Designing a minibinder against Schistosoma mansoni cathepsin C

A phenylalanine on a loop of Schistosoma mansoni cathepsin C sits where a helix and a loop of a 76-residue minibinder meet. Every structure and outcome here is predicted, and none rests on a measurement.

Target sequence: LPLEFDWTSPPDGSRSPVTPIRNQGICGSCYASPSAAALEARIRLVSNFSEQPILSPQTVVDCSPYSEGCNGGFPFLIAGKYGEDFGLPQKIVIPYTGEDTGKCTVSKNCTRYYTTDYSYIGGYYGATNEKLMQLELISNGPFPVGFEVYEDFQFYKEGIYHHTTVQTDHYNFNPFELTNHAVLLVGYGVDKLSGEPYWKVKNSWGVEWGEQGYFRILRGTDECGVESLGVRFDPVL

Starting binder: MEEIKKLLEELEKLDNEKAREFMKELFRKRGLPPPVIPNGSAKIYVILLEEIFKTLPPEKQEEFIRDIEEVIKKVR

Predicted complex (target, then binder):
Amino acid sequence: LPLEFDWTSPPDGSRSPVTPIRNQGICGSCYASPSAAALEARIRLVSNFSEQPILSPQTVVDCSPYSEGCNGGFPFLIAGKYGEDFGLPQKIVIPYTGEDTGKCTVSKNCTRYYTTDYSYIGGYYGATNEKLMQLELISNGPFPVGFEVYEDFQFYKEGIYHHTTVQTDHYNFNPFELTNHAVLLVGYGVDKLSGEPYWKVKNSWGVEWGEQGYFRILRGTDECGVESLGVRFDPVL
Amino acid sequence: MEEIKKLLEELEKLDNEKAREFMKELFRKRGLPPPVIPNGSAKIYVILLEEIFKTLPPEKQEEFIRDIEEVIKKVR
């Protein structure tokens, strides 16, 4: 395994398969954005860029029976099961509005992009680890991950994030108050100055947030559960 | 398989608040963070757990069933 790998800037100088940063707005569609982005990237890689769709997270919000629109869902059920059963159409069919109208207006006749062979990385839920994620990333492209969002993440601006233990030392911590977030893992490396290993992650909160829409998070210790929730799939071409 | 389906039927009968409590407790018990769940419903949780179960090795399937059964009793 190489020390670094970044799909936003591939080491061989080739074209990046990573699509532009999205902004989900106030809609709790964080499960849909990275599912679409992962499929966009994997389609580009498998097709050697002969197909370059921009997919529709709004269609997932409006139409998926495996999620709850702006009220949440799971990348495993969207990049996986929904992608396999229904497929994702392009953005031009239903552009992103960030509203949950409760109506599915997508045509049955539109082009859809399907997924197959989905699983949690490692083969089943609970089998994911750092090395398997590095192998999946390099071999097959970016993929969705989830992690537990603590209060200190909300103030992230730059650098390698790790949750401070101060909150757990001072509070009767209630895990039922934790929120989870889903994002797209696009790379990994080691900070040259600190020696800290990290994951490079594409968020869906706009280009002004974090490091130009991305963040880095500590790698190797399952920080906030980020090494437990990776989802892989193959695009169907 | 009949055993997991019976347990998931019990989960589906919980209101959303109790179903969320069930999911958080189940994943805490397993030592893993829960899957991304801002505001799930019992129906979506059933779909997720069934898909997870299908891919587990047999000994993990047995453990999964026991864990679900224990947590349902606590939340119910």

That residue is target Phe74. The binder's third helix lies across it and target Phe76, Leu77 and Lys81, while the preceding binder loop runs past target Glu148, Asn180 and Glu68. Each variant carries mutations in the binder and is compared with the parent sequence, the best design so far, which changes only when a variant improves on it.

1. Are glutamine in place of Glu21, histidine in place of Ser41 and isoleucine in place of Glu51 predicted to weaken or strengthen binding? Result: Weaken. On the third helix, Glu51 forms a salt bridge with target Lys81 and a hydrogen bond to target Tyr118. Isoleucine can make neither and touches only target Phe76, which probably explains the loss. Position 21 stays off the interface, and His41 keeps the bonds to target Glu68.

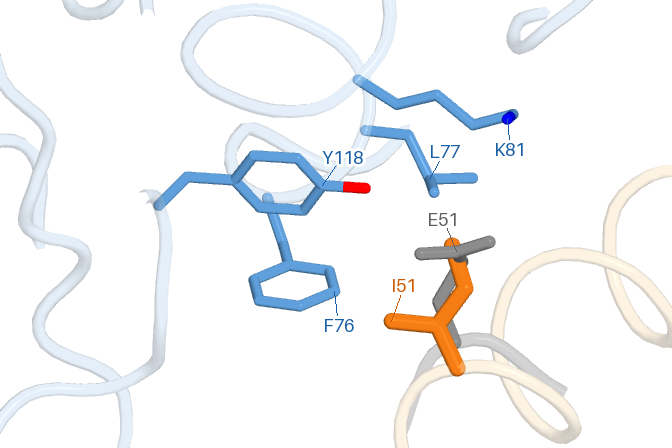
Isoleucine (orange) in place of Glu51 (gray), with target Phe76, Leu77, Lys81 and Tyr118 (blue). Dashes in these pictures mark polar contacts in a single prediction; the text follows the consensus of the predictions, so the two can differ.

2. Would the variant with tyrosine in place of Asn39 and histidine in place of Ser41 bind less well than the parent sequence? Result: No, it is predicted to bind about as well. Loop residue 39 shifts its backbone hydrogen bond from target Asn71 to Glu68 and reaches target Pro175 and Phe176. His41 leans on target Glu68, but binder Ile44 loses contact there, perhaps cancelling the gains.

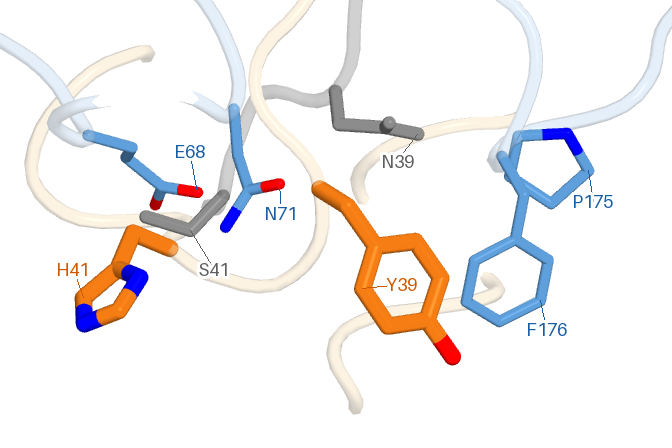
Tyrosine in place of Asn39 and histidine in place of Ser41, with target Glu68, Asn71, Pro175 and Phe176.

3. Are arginine in place of Pro35 and phenylalanine in place of Leu48 expected to increase affinity? Result: Yes, an increase is expected. Loop residue 35 leaves target Phe74 to lie along target Glu148, Tyr150 and Thr179, hydrogen-bonding to the Val149 backbone. On the third helix, Phe48 keeps leucine's contacts and adds target Tyr120 and Tyr125, a plausible fit of ring among rings. Either mutation could be responsible, and both enter the parent sequence.

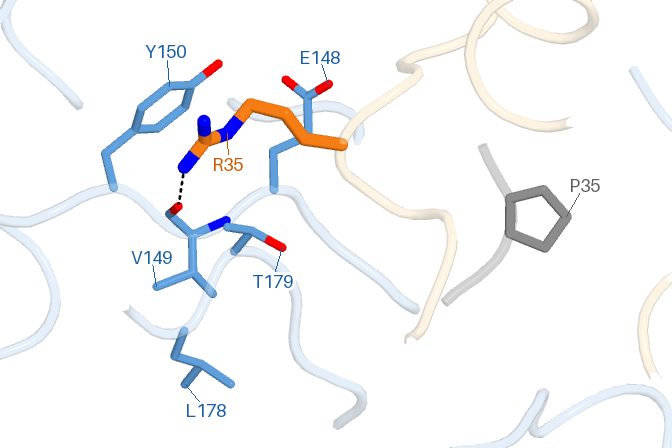
Arginine in place of Pro35, the old binder overlaid on the new pose, with target Glu148, Val149, Tyr150 and Thr179.

4. Is the variant with tryptophan in place of Lys43, phenylalanine in place of Tyr45 and tryptophan in place of Phe48 affinity-enhancing, affinity-reducing or neutral? Result: Affinity-reducing, by prediction. Trp48 hydrogen-bonds to target Tyr120 but loses target Phe76, and the binder shifts. Contacts at positions 43 and 45 are unchanged, suggesting that tryptophan is too bulky at 48.

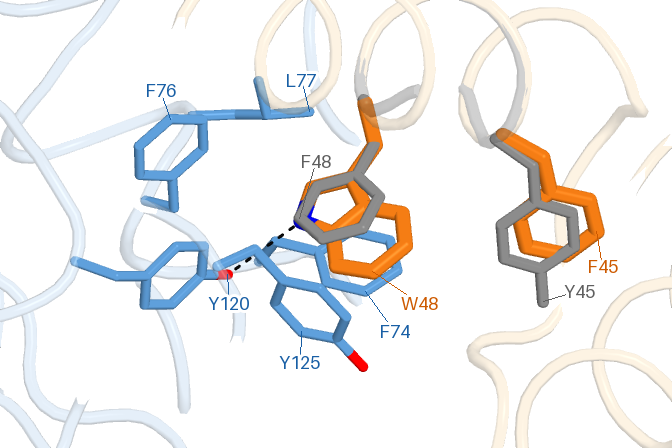
Tryptophan in place of Phe48 and phenylalanine in place of Tyr45, with target Phe74, Phe76 and Tyr120.

5. Do valine in place of Pro33 and leucine in place of Phe48 weaken or strengthen predicted binding? Result: They weaken it greatly. Pro33 rests the loop against target Glu148, Gly225 and Ser228, whereas valine only grazes the surface. Leu48 loses target Phe76, Tyr120 and Tyr125. The binder moves, possibly because loop and helix loosen together.

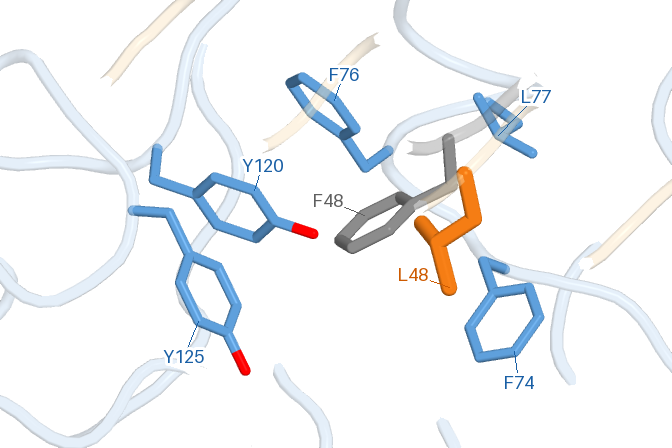
Leucine in place of Phe48, with target Phe74, Phe76, Leu77, Tyr120 and Tyr125.

6. Would the variant with serine in place of Pro33, asparagine in place of Arg35 and leucine in place of Phe48 bind less well? Result: Yes, weaker binding is predicted. Ser33 makes little contact, Asn35 bonds to target Glu148 but misses Tyr150 and Thr179, and Leu48 gives up target Tyr120 and Tyr125. Each mutation may contribute.

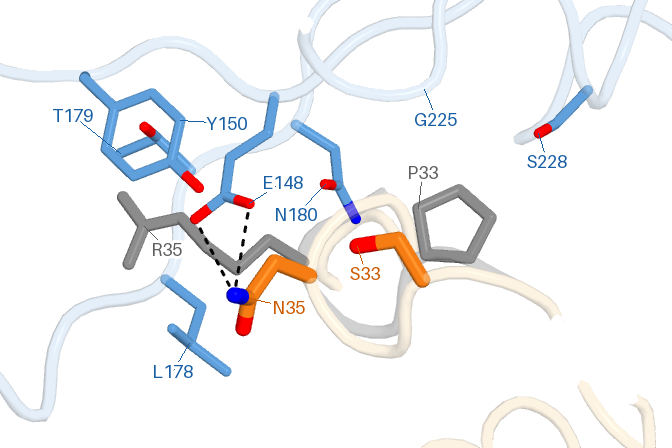
Asparagine in place of Arg35 and serine in place of Pro33, with target Glu148, Tyr150, Gly225 and Ser228.

7. Are threonine in place of Pro33, serine in place of Arg35 and methionine in place of Ser41 expected to increase affinity? Result: No; a decrease is expected. The binder repositions, with Thr33 hydrogen-bonding to target Glu148 and His170, and Ser35 to the backbone of target His181. These bonds apparently cannot repay the lost proline and arginine contacts. Met41 holds target Glu68 only through its backbone.

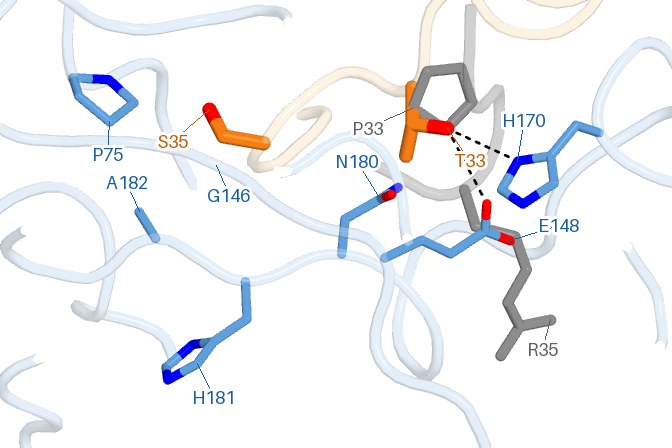
Serine in place of Arg35 and threonine in place of Pro33, the old binder overlaid on the new pose, with target Glu148, His170 and His181.

8. Is the variant with isoleucine in place of Lys24 and phenylalanine in place of Leu56 affinity-enhancing, affinity-reducing or neutral? Result: Neutral, as modelled. Ile24 on the second helix picks up target Phe173, and Phe56, just beyond the third helix, adds target Tyr125 to Tyr124. Extra hydrophobic contact at these edges seems to bring little.

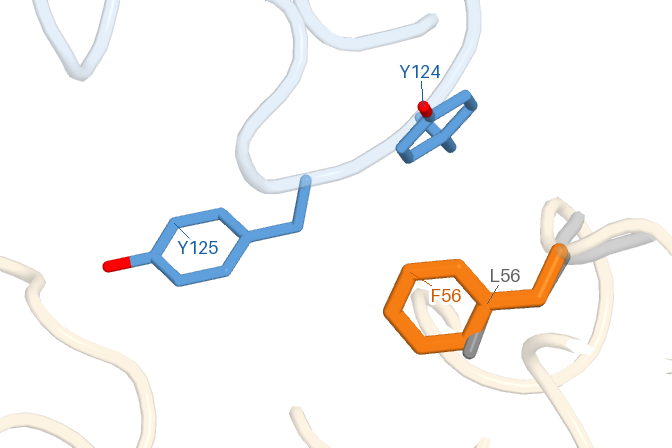
Phenylalanine in place of Leu56, with target Tyr124 and Tyr125.

9. Do histidine in place of Arg35 and proline in place of Thr55 weaken or strengthen computed binding? Result: They weaken it slightly. His35 stays on target Glu148 but trades Tyr150, Thr179 and the Val149 bond for Gly225 and Leu229. Pro55 touches target Tyr124, and its position at the helix end may limit proline's usual disruption.

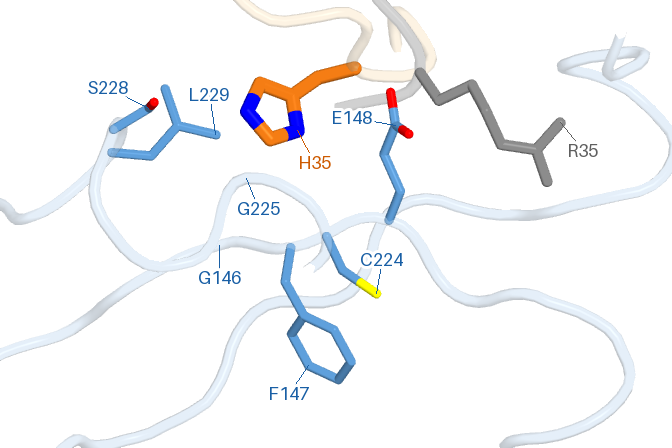
Histidine in place of Arg35, with target Glu148, Gly225 and Leu229.

10. Would the variant with alanine in place of Phe27, valine in place of Pro34 and glycine in place of Val36 bind less well? Result: Yes, less well by prediction. Ala27 on the second helix no longer reaches target Tyr125 or Leu229, and Gly36 has no side chain to set against target Phe147, Glu148 and Leu229. New backbone hydrogen bonds from binder positions 34 and 36 appear insufficient to compensate.

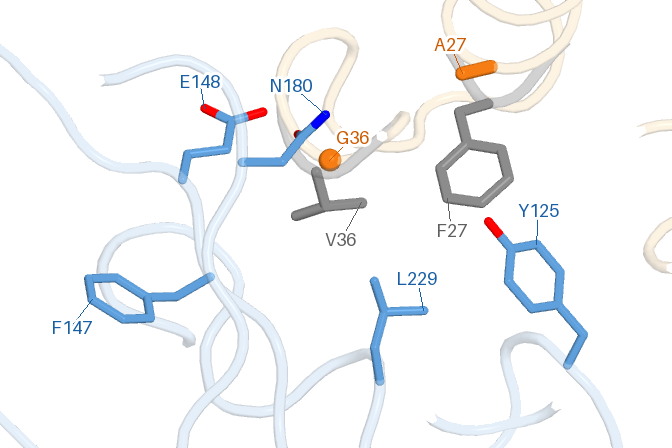
Glycine in place of Val36 and alanine in place of Phe27, with target Tyr125, Phe147 and Leu229.

11. Are leucine in place of Gly40, threonine in place of Ser41 and lysine in place of Thr55 expected to increase affinity? Result: Yes, a gain is expected. Positions 40 and 55 previously only skim the target. Leu40 now covers target Glu68, Gly72 and Phe74, while the long Lys55 lies along target Phe76, Tyr118 and Ser119 and bonds to the Tyr118 backbone. Thr41 adds contact with target Glu68. Their shares cannot be separated, and all three join the parent sequence.

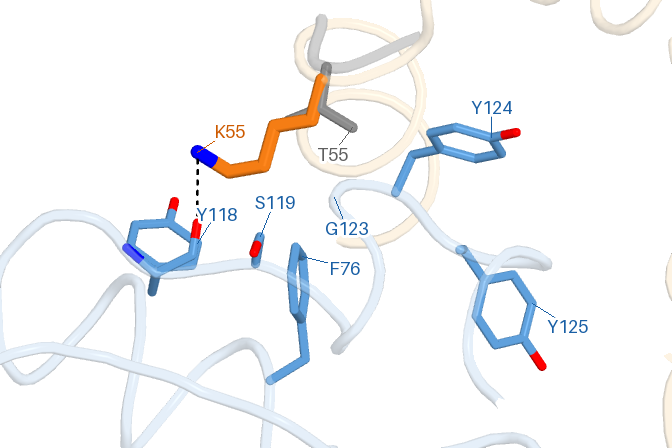
Lysine in place of Thr55, with target Phe76, Tyr118 and Ser119.

12. Is the variant with proline in place of Arg35, glycine in place of Leu40 and glutamate in place of Lys55 affinity-enhancing, affinity-reducing or neutral? Result: Affinity-reducing, as computed. The loop reversions remove arginine's hold on target Glu148 through Tyr150 and leucine's cover of target Phe74. Glu55 still meets target Phe76 but cannot donate lysine's hydrogen bond. Any of these losses could matter.

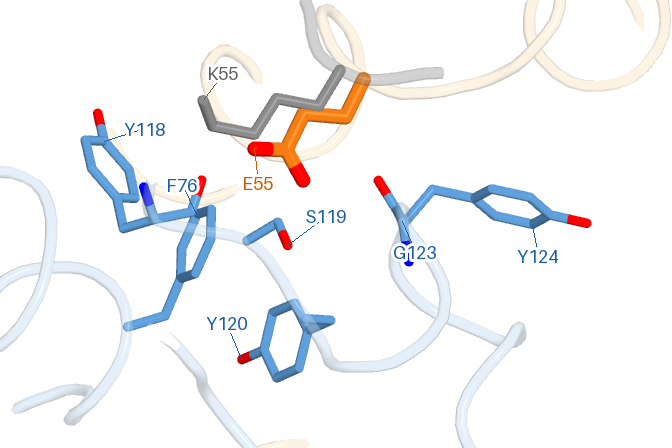
Glutamate in place of Lys55, with target Phe76, Tyr118, Ser119 and Tyr124.

13. Do serine in place of Val46 and phenylalanine in place of Leu56 weaken or strengthen binding? Result: Neither; predicted binding is steady. Third-helix position 46 makes no lasting contact, and Phe56 again reaches target Tyr125 without evident benefit. Binder Pro33 loses its usual contacts at no net cost.

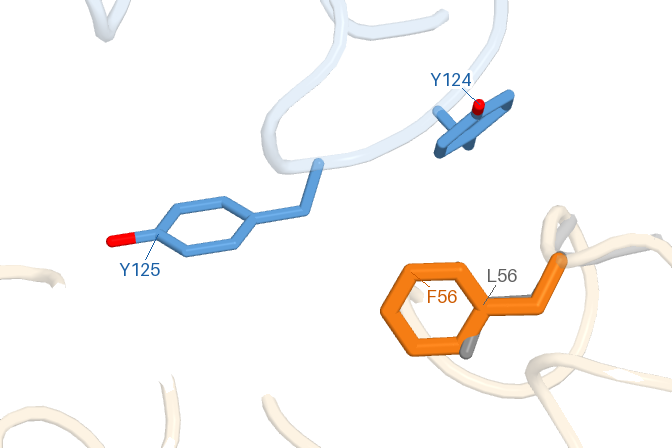
Phenylalanine in place of Leu56, beside target Tyr124 and Tyr125.

14. Would the variant with glutamate in place of Arg35, arginine in place of Lys43 and phenylalanine in place of Leu56 bind less well? Result: No, about as well in the prediction. Glu35 brings a negative charge close to target Glu148, but gains backbone bonds to target Thr179 and Asn180. These, and a salt bridge from Arg43 to target Glu68, may offset the repulsion. Phe56 behaves as before.

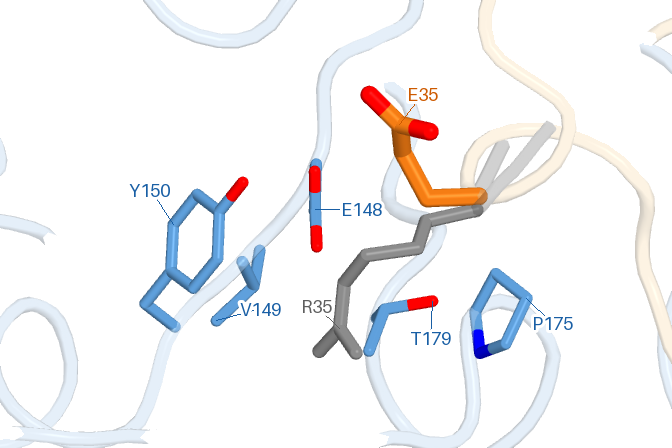
Glutamate in place of Arg35, with target Glu148, Tyr150, Pro175 and Thr179.

15. Are glutamate in place of Arg35, histidine in place of Ile37 and glycine in place of Asn39 expected to increase affinity? Result: No; no change is expected. Glu35 relocates to hydrogen-bond with target Tyr120, His37 bonds to target Gly73 and Thr179, and position 39 remains marginal. Although binder Val36 loses its contacts, the loop seems to find a comparable arrangement.

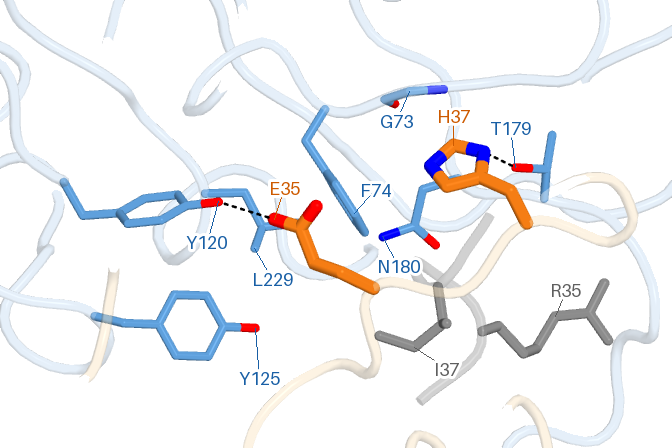
Glutamate in place of Arg35 and histidine in place of Ile37, the old binder overlaid on the new pose, with target Phe74, Tyr120 and Thr179.

16. Is the variant with proline in place of Arg35, leucine in place of Phe48 and glutamate in place of Lys55 affinity-enhancing, affinity-reducing or neutral? Result: Predicted to be affinity-reducing. Pro35 leaves target Glu148 and Tyr150, and Leu48 loses target Phe76 and Tyr120. Glu55 exchanges the bond to target Tyr118 for bonds to the Tyr120 and Tyr125 backbones, apparently too little in return.

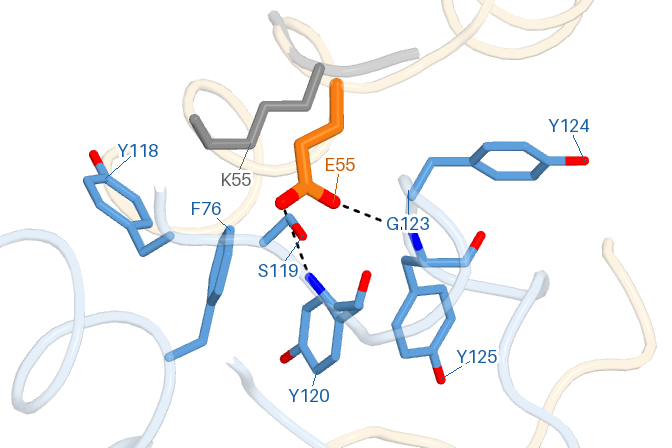
Glutamate in place of Lys55, with target Phe76, Tyr118, Tyr120 and Tyr125.

17. Do leucine in place of Pro38, tryptophan in place of Glu51 and arginine in place of Lys55 weaken or strengthen modelled binding? Result: They weaken it sharply. Trp51 touches target Lys81 but forfeits the salt bridge and the bond to target Tyr118, while loop residue 38 leaves target Phe74. Arg55 preserves much of lysine's role, making the other mutations likelier causes.

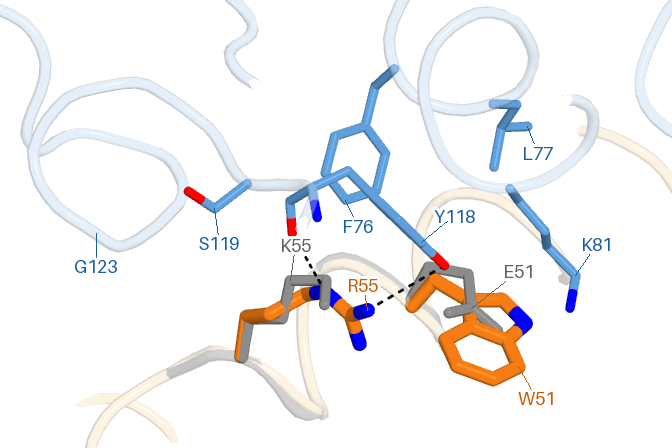
Arginine in place of Lys55 and tryptophan in place of Glu51, with target Phe76, Lys81 and Tyr118.

18. Would the variant with serine in place of Ile37 and glycine in place of Pro38 bind less well? Result: Yes, it is expected to bind less well. Ser37 retains the backbone bond to target Asn180, but Gly38 loses target Phe74. Replacing rigid proline with flexible glycine may also make the loop costlier to order.

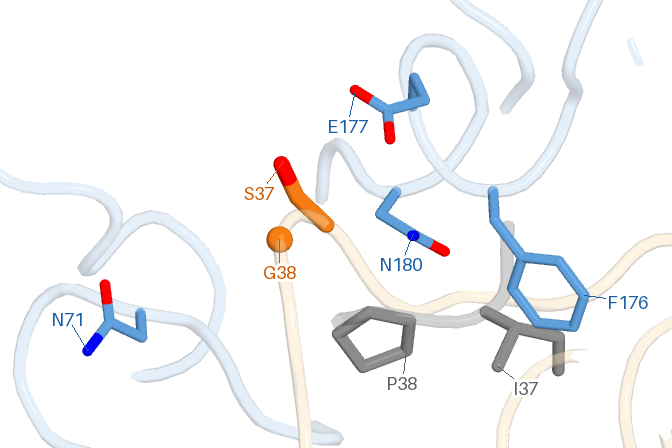
Serine in place of Ile37 and glycine in place of Pro38, the old binder overlaid on the new pose, with target Asn71, Phe176 and Asn180.

19. Are leucine in place of Ile4, valine in place of Phe22 and arginine in place of Lys43 expected to increase affinity? Result: Yes, an increase is expected. These positions, on the first, second and third helices, make no lasting target contact before or after, so their contacts do not explain it. The effect may be indirect, as binder Phe27, Arg30 and Leu32 gain target Leu229, Tyr125 and Gly126, respectively. All three mutations are kept.

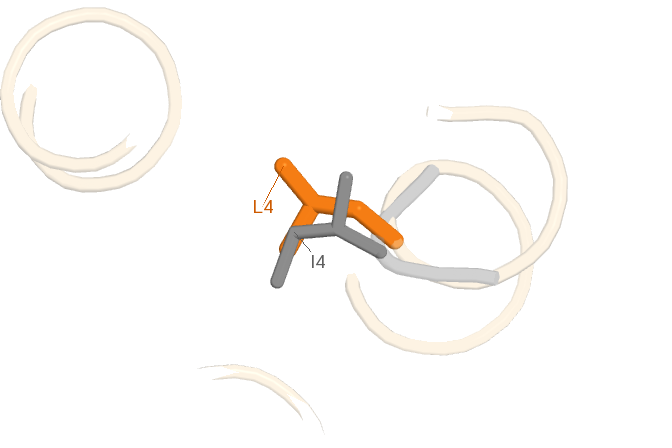
Leucine in place of Ile4, with no target residue near enough to show.

Variant 19 is the best design overall and is predicted to bind far better than the start. It combines the mutations of variants 3, 11 and 19.

Final binder: MEELKKLLEELEKLDNEKAREVMKELFRKRGLPPRVIPNLTARIYVIFLEEIFKKLPPEKQEEFIRDIEEVIKKVR

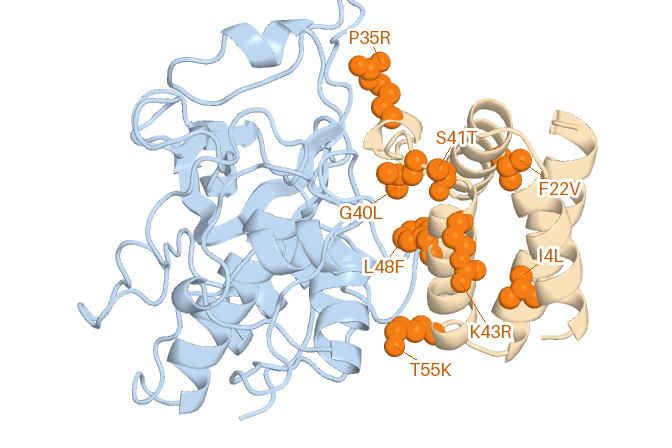
The final complex, with the target pale blue, the binder pale orange and side chains changed from the start as orange spheres.

Because mutations always come in groups, the preferences of single positions are inferences. On the binder's third helix, the predictions favor phenylalanine at 48 against the target's aromatic patch, glutamate at 51 for target Lys81 and Tyr118, and a long hydrogen-bond donor, lysine, at 55. In the binder loop they favor prolines at 33 and 38, hydrophobic side chains at 36 and 40, and threonine at 41 beside target Glu68. Arginine suits 35, though its charge seems dispensable, since variants with glutamate there hold level. On the second helix, they favor keeping Phe27 against target Tyr125.

The predictions disfavor variants with leucine or tryptophan at 48, a hydrophobic residue at 51, glutamate at 55, a replacement for Pro33 or Pro38, or trimmed side chains at 27 and 36. Added contact alone, as with phenylalanine at 56, brings no predicted gain.